# Designing a minibinder against a Perkinsela leucine-rich repeat protein

The target was a leucine-rich repeat protein from Perkinsela sp. CCAP 1560/4, possibly just one domain of it. The site lay near the N-terminus of this sequence, on a short strand and the loops around it.

Target sequence: MVVDGLPATMKDLRLSNNQFIGEISLESLPERLQYLDIANNQLSGAICLTSLPPALIQLFLEGNHFEGSLDLTQLPTTLQSIQLCDNIFSGTIDLGHLPPTVSHLSASNNNLSGTLRVPPSVQFTREGNTKLTLEFMPEKELF

Starting design, 85 residues: MSGIRLERIESNENYVVYKAVPPDLEEELKSITNMKDVIAFITELLKLIDDEDDEDDEIEVSIEDLDGTPPFVKITKYYDDEDDN

Here is the predicted structure of the unmutated complex.
Amino acid sequence: MVVDGLPATMKDLRLSNNQFIGEISLESLPERLQYLDIANNQLSGAICLTSLPPALIQLFLEGNHFEGSLDLTQLPTTLQSIQLCDNIFSGTIDLGHLPPTVSHLSASNNNLSGTLRVPPSVQFTREGNTKLTLEFMPEKELF
Amino acid sequence: MSGIRLERIESNENYVVYKAVPPDLEEELKSITNMKDVIAFITELLKLIDDEDDEDDEIEVSIEDLDGTPPFVKITKYYDDEDDN
């Protein structure tokens, strides 16, 4: 499979804190990639999260101009940390299908909306999404 | 592009670390603004590694702005655990 010229054995790609522009296709990344950090650039366009490399552990996309909706229902079972903050992602998100390995998910300073429930095992941040609210489980009286 | 080479800055039985060495590295990166061109640039740098006979070697690549210096390009290649040599 052609993966934009990157070697199939690439494990770690770190391009953060540059001035790179344009779009990136995450489904074209090497199958064995474990760490992707493209934070703090000027990247744009939509991001597809339903065909990520199956060995991915960390995904850092923060501090760009990414837009569009997020589908978090098909994340790889190896994923531990997702950084999406400081973009222009919009729409609603569903955290009900996160793999049990996910412990950190940052979504602050986007345009997310709707009501969502956060699993107790996840450190989730969402400040700066003015139309986003959290749903809590109704408590029942014991007596 | 011309004159760019990889300098080994760390090496042992398990891995080798290369650093891309000037004189033209800063000008190469200044001409690269689109992610597609960044990926092509990385691919060209990896061709400078002359031991492609071990296809199981894992690769790490880092390009970062460094304090007061041109962007730093670092490549780490991990040797295969099942060495037949």
């Amino acid at each position: 499979m052609v993966v934009d010229g990157l070697p199939a054995t690439m494990k770690d790609l770190r391009l953060s804190n540059n001035q790179f522009i344009g779009e990136i296709s995450l489904e074209s990344l090497p199958e064995r990639l474990q760490y992707l950090d493209i934070a703090n650039n000027q990247l744009s366009g939509a991001i597809c999260l339903t065909s990520l490399p199956p060995a991915l552990i960390q995904l850092f996309l923060e501090g760009n101009h990414f837009e569009g909706s997020l589908d978090l229902t098909q994340l790889p079972t190896t994923l531990q940390s997702i950084q999406l903050c400081d973009n222009i992602f919009s729409g609603t998100i569903d955290l009900g299908h996160l793999p049990p390995t996910v412990s950190h998910l940052s979504a602050s300073n986007n345009n997310l909306s709707g009501t969502l429930r956060v699993p107790p095992s996840v450190q989730f941040t969402r400040e700066g999404n003015t139309k986003l609210t959290l749903e809590f489980m109704p408590e029942k009286e014991l007596f | 592009m011309s004159g760019i080479r990889l300098e080994r800055i760390e090496s042992n039985e398990n891995y080798v670390v290369y650093k891309a060495v000037p004189p033209d590295l800063e000008e190469e990166l200044k001409s690269i603004t689109n992610m597609k061109d960044v990926i092509a640039f990385i691919t060209e740098l990896l061709k400078l590694i002359d031991d492609e006979d071990d296809e199981d070697d894992e690769i790490e690549v880092s390009i970062e702005d460094l304090d007061g210096t041109p962007p730093f390009v670092k490549i780490t290649k991990y040797y295969d655990d099942e060495d037949d040599n």

All the structures and binding outcomes here are computational predictions, and none came from an assay.

In the starting model, the binder's third strand paired with the target strand running from Asp12 to Arg14. Beside it, the binder's second helix covered a hydrophobic patch that included target Leu6, Pro7, Leu15 and Phe20. At each step, a script introduced mutations into the best design so far, and the variant was compared with that design. Below, mutated positions always belong to the binder, and the residues they contact belong to the target.

## The helix and its neighboring strand

Step 1 was I39T+E60M+D65P. Ile39 had rested on Asp4 and Leu6, Glu60 lay close to the like-charged Asp12, and Asp65 grazed Asn17 and Asn18. Predicted binding was essentially unchanged. Thr39 kept only Leu6, Met60 lay against Asp12 without the repulsion, and Pro65 met Asn17. Binder Met35 lost its backbone hydrogen bond to Ile21, so small gains and losses may have canceled.

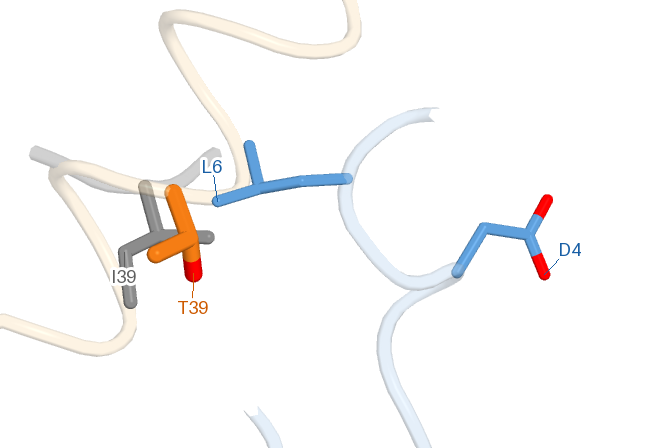
I39T near target Asp4 and Leu6, with the old side chain in gray, the new one in orange and target residues in blue. These views use one predicted model apiece and draw its polar contacts as dashes; the text goes by what most predictions agree on, which may be fewer bonds.

Step 2, I39Y+L46V+S62E, changed Ile39 again, along with Leu46, which covered Pro7, and Ser62, which skimmed Arg14. These mutations were predicted to make little difference. Tyr39 and Val46 still reached Leu6 and Pro7, and Glu62 leaned on Arg14. Salt bridges formed from binder Asp56 and Glu60 to target Arg32 and Arg14, perhaps offset by binder Met35 losing Leu15 and its bond to Ile21.

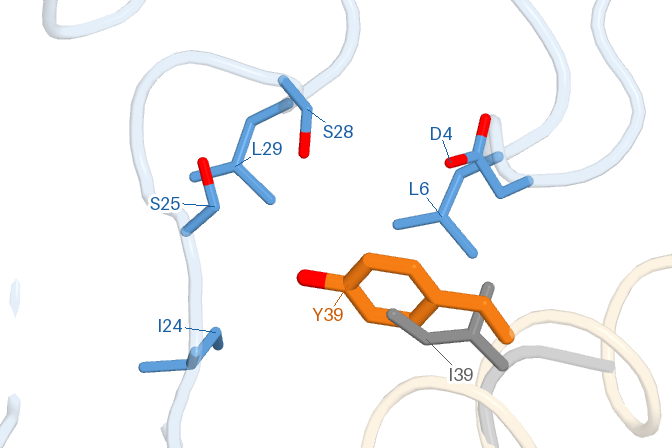
I39Y with target Asp4, Leu6, Ile24 and Leu29.

In step 3, I32M+E55R+V61E, Ile32 and Glu55 had only brushed Phe20 and Thr9, while Val61 sat against Met10 and Leu13 and paired its backbone with Asp12 and Arg14. The combination was predicted to impair binding severely, and the binder could not be placed reliably. Glu61 is the likeliest cause, since burying a carboxylate among hydrophobic side chains is costly.

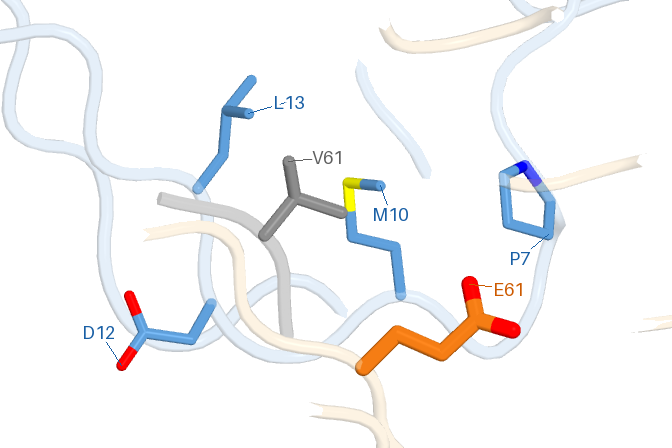
V61E, laid onto the earlier design's pose, with target Pro7, Met10, Asp12 and Leu13.

Step 4, D56V+D57E+E58Y, rewrote the entry to the strand. Asp56 had been marginally near Thr9, Asp57 made a backbone hydrogen bond to it, and Glu58 formed a salt bridge with Lys11. Binding was predicted to weaken. Val56 now engaged Pro7 and Thr9, Glu57 took over Lys11, and Tyr58 lay on Asp12. The segment seems to have slid along the target into a less favorable alignment.

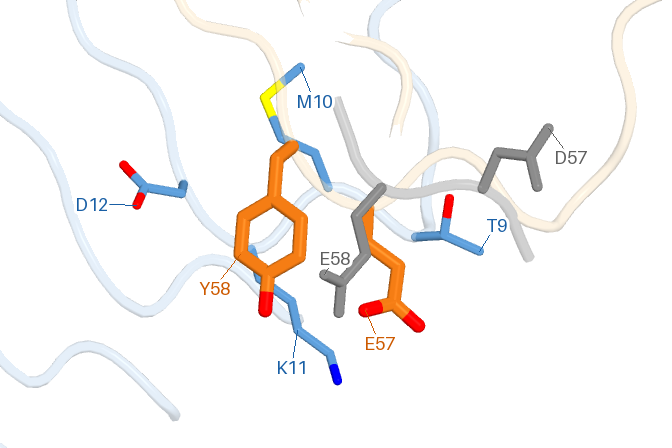
D57E+E58Y with target Thr9 to Asp12, the old binder laid onto the new pose.

Step 5, V61I+S62A+E64R, altered Val61, over Met10 and Leu13, together with Ser62 and Glu64, which had only glancing contacts with Arg14 and with Ser16 and Asn18. The prediction hardly moved, and the starting design stayed in place. Ile61 kept Met10 and the backbone pairing, though not Leu13, and the other two remained peripheral. A slightly larger aliphatic residue apparently fitted at 61.

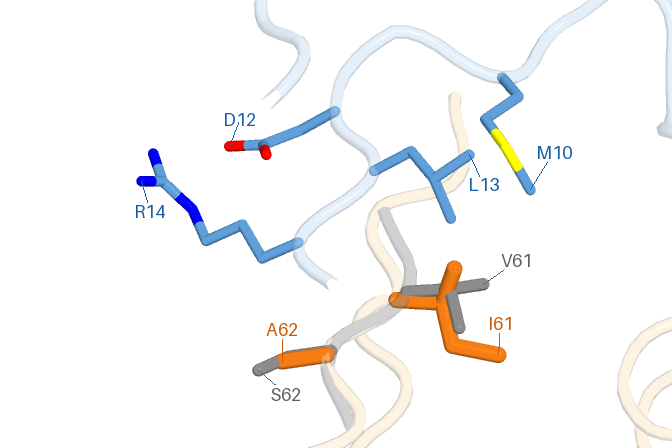
V61I+S62A with target Met10, Asp12, Leu13 and Arg14.

## The hydrophobic patch and its rim

Step 6 was T33F+E58K+I59K. Thr33 had touched Ile21 and bonded to its backbone, and Glu58 paired with Lys11. Ile59 covered Pro7 and Met10 while its backbone bonded to Thr9, Lys11 and Asp12. A large loss of binding was predicted. Phe33 preserved the old contacts, but Lys58 faced a like charge in Lys11, and Lys59 gave up Pro7, Met10 and the bond to Asp12. Either lysine could explain the damage.

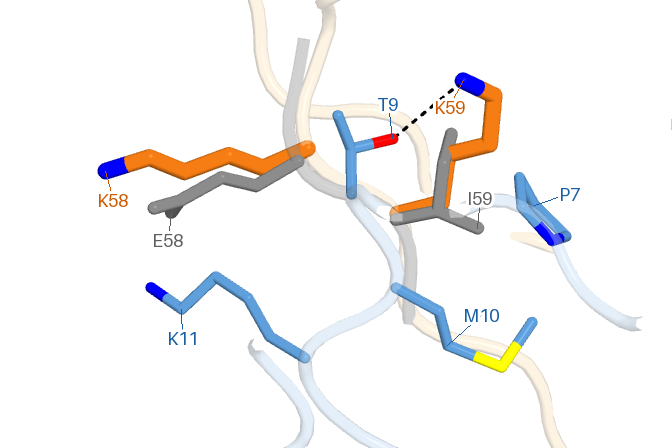
I59K+E58K with target Pro7, Thr9, Met10 and Lys11.

In step 7, M35K+I42K+D65L, Met35 had nestled among Leu15, Phe20, Ile24 and Leu43, Ile42 lay on Leu6, and Asp65 hovered near Asn17 and Asn18. This set was predicted to impair binding drastically, leaving no dependable model of the complex. Charging the helix's hydrophobic face probably made it too expensive to bury.

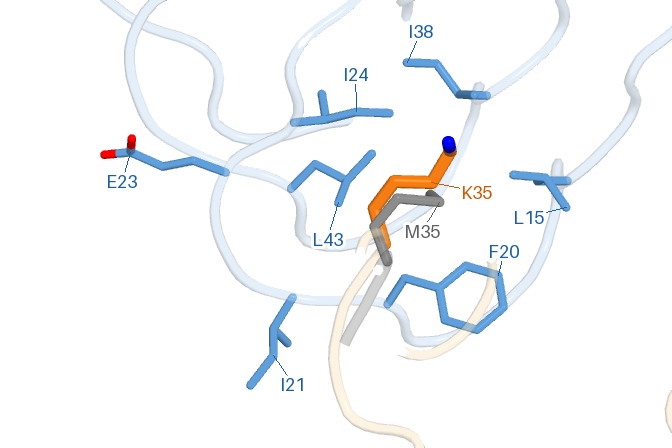
M35K with target Leu15, Phe20, Ile21, Ile24 and Leu43.

Step 8, T33K+I59W, replaced Thr33, beside Ile21, and Ile59, over Pro7 and Met10. The pair was predicted to improve binding and became the best design so far. Both new residues kept their predecessors' partners and backbone bonds, so the contacts alone do not explain the gain. The broad indole of Trp59 may cover Pro7 and Met10 more fully, but it was not tested without Lys33.

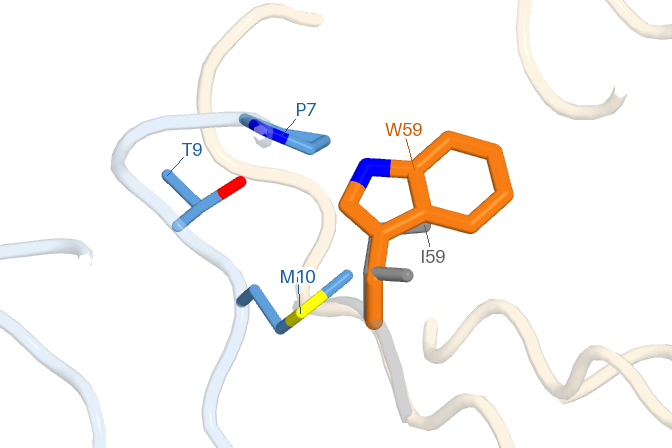
I59W with target Pro7, Thr9 and Met10.

## The asparagine loop and the strand's charged face

Step 9 was E64D+D65N+K74L. Glu64 had scarcely reached Asn18, Asp65 sat loosely by Asn17 and Asn18, and Lys74 had no lasting contact with the target. Predicted binding improved, and all three mutations were carried forward. Asp64 hydrogen-bonded to Asn17, while Asn65 made backbone hydrogen bonds with Asn17, Asn18 and Gln19. Binder Leu66 also paired with the Asn17 backbone. Extending the bonding into this polar loop plausibly outweighed the loss of Leu15 by binder Met35, though Leu74 might have helped indirectly.

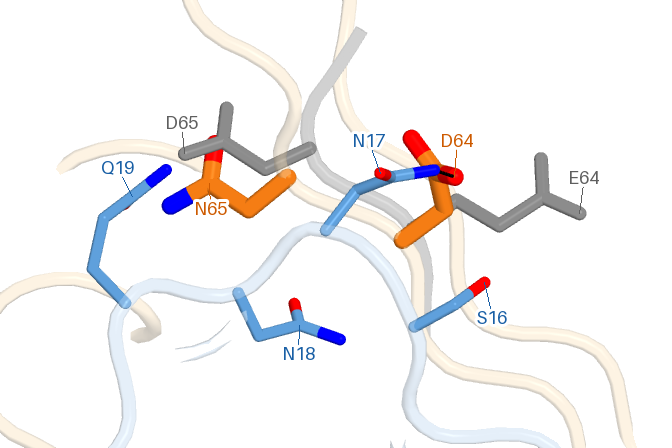
D65N+E64D with target Ser16, Asn17, Asn18 and Gln19.

Step 10, I39T+L66E, changed Ile39, now touching only Leu6, and Leu66, which lay against Asn17 and bonded to its backbone. The variant was predicted to bind about as well as its parent. Thr39 reached Asp4 and Leu6, and Glu66 kept the old contacts. Binder Asp64 and Asn65 lost hydrogen bonds to Asn17, which suggests that those bonds were not individually essential.

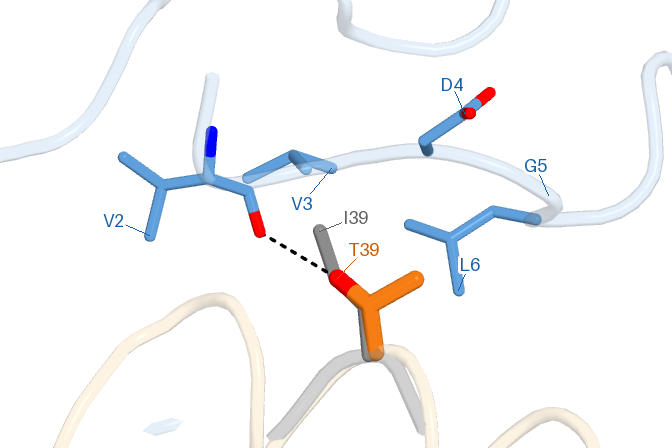
I39T with target Val2 to Leu6.

In step 11, A20L+E60K, Ala20 had been clear of the target and Glu60 still faced Asp12. No appreciable change in binding was predicted, so neither mutation was kept. Lys60 formed a salt bridge with Asp12 but came close to the positive Arg14, apparently trading one repulsion for another. Leu20 stayed out of the interface.

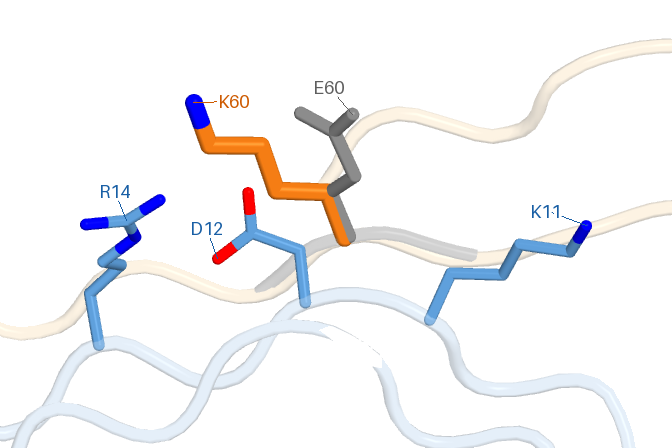
E60K with target Lys11, Asp12 and Arg14.

Step 12 was V38K+I63V+L66R. Val38 had covered Leu15 and Phe20, Ile63 lay on Leu15 with backbone bonds to Arg14 and Asn18, and Leu66 adjoined Asn17. Predicted binding fell sharply. Val63 and Arg66 retained their partners, whereas Lys38 lost Leu15 and remained against Phe20. A charge on the hydrophobic patch is the most plausible cause, though the smaller Val63 could have contributed.

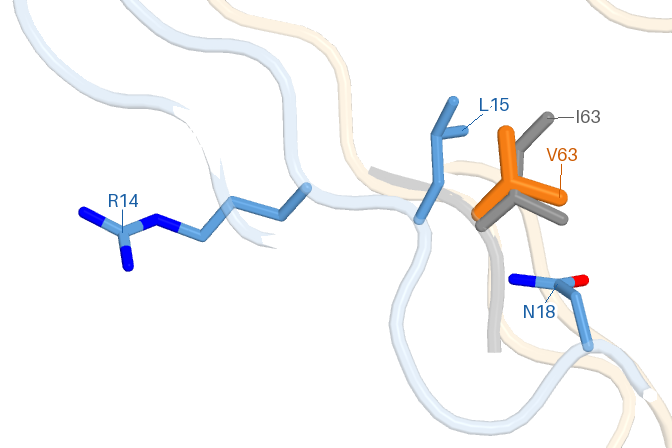
I63V with target Arg14, Leu15 and Asn18.

Step 13, I32L+E60K+Y78F, altered Ile32, by now resting on Phe20, Glu60 beside Asp12, and Tyr78, which touched Lys11 from the binder's fourth strand. Together they were predicted to improve binding, giving a new best design so far. Lys60 again bridged to Asp12 near Arg14, Phe78 stayed on Lys11, and Leu32 drew back from Phe20. The same bridge had brought no net gain in step 11, so the benefit may depend on Leu32 or Phe78, whose contacts offer no clear explanation.

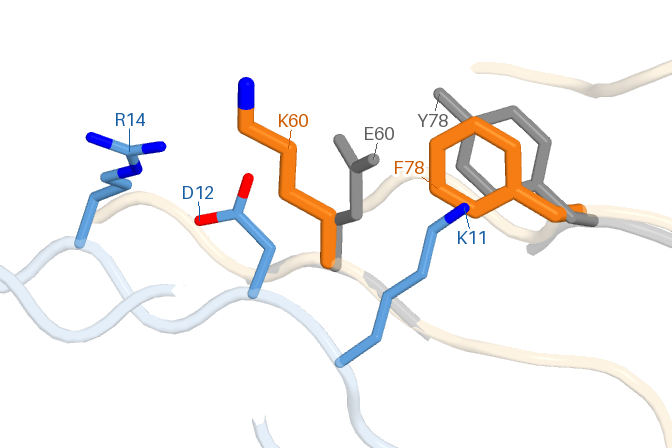
E60K+Y78F with target Lys11, Asp12 and Arg14.

## Side chains along the helix and strand

Step 14 was N34K+M35Y+W59L. Asn34 had grazed Ile21, Met35 reached Leu15, Ile24 and Leu43, and Trp59 covered Pro7 and Met10. The mutations were predicted to impair binding. Lys34 settled against Ile21, Tyr35 lost Leu43, and Leu59 kept the same partners with a smaller surface. A rigid ring may fit at 35 less well than flexible methionine, or leucine may cover less than tryptophan.

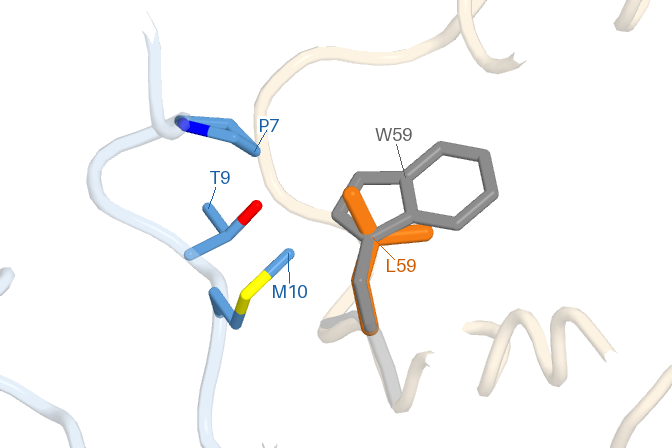
W59L with target Pro7, Thr9 and Met10.

In step 15, L46A+E58L+L66I, the old residues had contacted Pro7, Lys11 and Asn17, respectively. Much weaker binding was predicted. Ala46 offered Pro7 only a methyl group, Leu58 touched Thr9 and Lys11 but could not form a salt bridge, and Ile66 lost the backbone bond to Asn17. Binder Lys60 also let go of Asp12, and Asp64 and Asn65 lost bonds to Asn17. The strand had probably loosened at both ends.

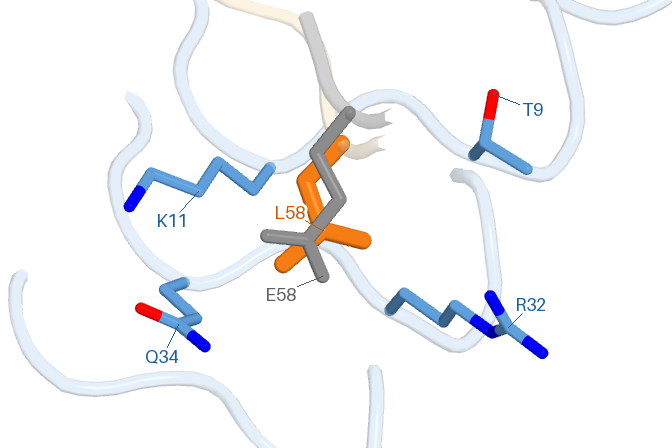
E58L with target Thr9, Lys11, Arg32 and Gln34.

Step 16, K19Q+I39T+L48M, combined Ile39, here on Gly5 and Leu6, with two positions lacking any consistent target contact. Predicted binding stayed level. Thr39 kept both partners, and Gln19 and Met48 remained uninvolved. As in the earlier steps, position 39 behaved like a forgiving edge of the patch.

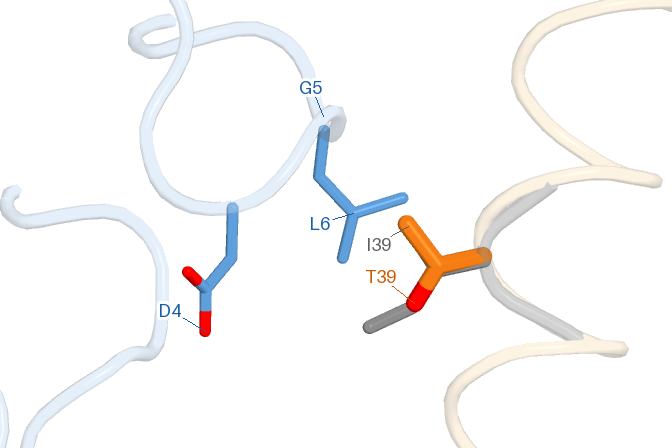
I39T with target Asp4, Gly5 and Leu6.

Step 17 was M35R+K60Q+D64E. Met35 had lain among Leu15, Ile24 and Leu43, Lys60 paired with Asp12, and Asp64 bonded to Asn17. This was predicted to impair binding greatly. Arg35 left the hydrophobic residues for a salt bridge with Asp4 and hydrogen bonds to the backbone of Ser25 and Glu27. Gln60 and Glu64 still touched their partners but lost the polar interactions. The arginine's new bonds presumably could not repay these losses.

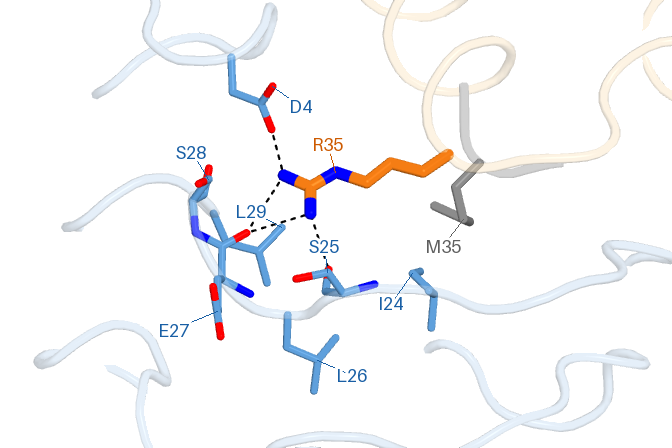
M35R with target Asp4, Ile24, Ser25 and Glu27.

Step 18, V61H+N65S, replaced Val61, seated on Met10 and Leu13, and Asn65, bonded through the backbone to Asn17 and Asn18. Predicted binding deteriorated badly, and the binder shifted on the target. His61 lost its strand pairing and only skimmed Thr9 and Lys11, Ser65 paired with Arg14, and binder Glu58 lost Lys11. A bulky, polar ring at 61 probably pushed the strand out of register.

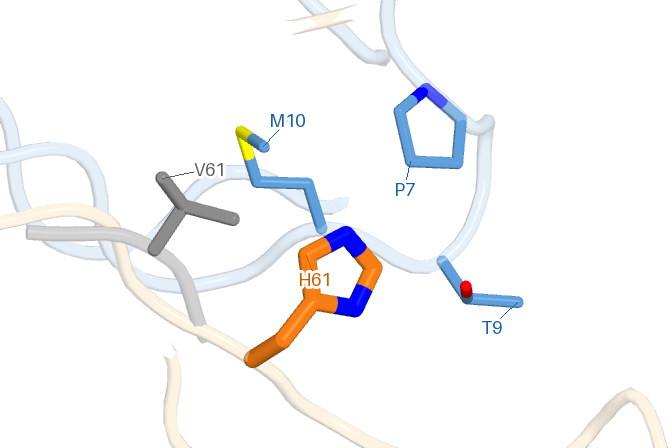
V61H with target Pro7, Thr9 and Met10, the old binder laid onto the new pose.

## The complete interface

The best design overall came from step 13 and carried I32L+T33K+I59W+E60K+E64D+D65N+K74L+Y78F. It was predicted to bind far better than the start, with a confidently modeled interface.

Final design: MSGIRLERIESNENYVVYKAVPPDLEEELKSLKNMKDVIAFITELLKLIDDEDDEDDEWKVSIDNLDGTPPFVLITKFYDDEDDN

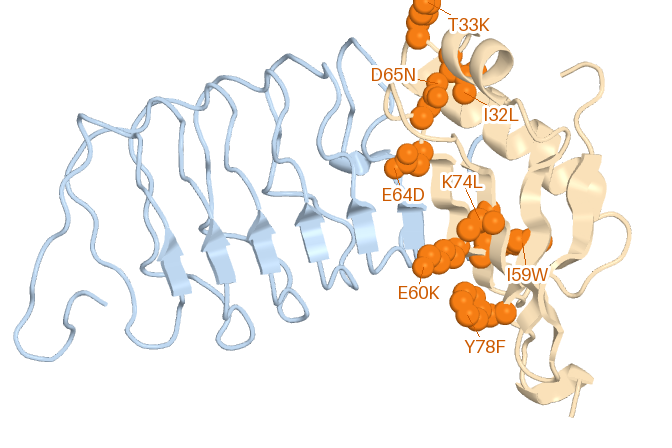
The whole final complex, with the target in pale blue, the binder in pale orange and side chains that differ from the start as orange spheres.

Because mutations always came in groups, the preferences at single positions are inferences. The predictions favor a binder strand that pairs with the target's backbone from Thr9 to Arg14 and continues into the loop at Asn17. Its inward face should be hydrophobic, with tryptophan at 59 over target Pro7 and Met10, valine or isoleucine at 61, and Ile63 on target Leu15. They also favor an acid at 58 for target Lys11, and the short, polar Asp64 and Asn65 beside the target's asparagines. Lysine at 60 complements target Asp12, although neighboring Arg14 may limit its value.

On the binder's helix, the predictions favor flexible Met35 and aliphatic residues at 38, 42 and 46 to cover target Leu6, Pro7, Leu15, Phe20 and Ile24, while 39 tolerates threonine or tyrosine. They argue against removing the acid at 58, placing histidine at 61 and, most consistently, putting a charge at 35, 38, 42, 59 or 61, where the target presents a hydrophobic surface.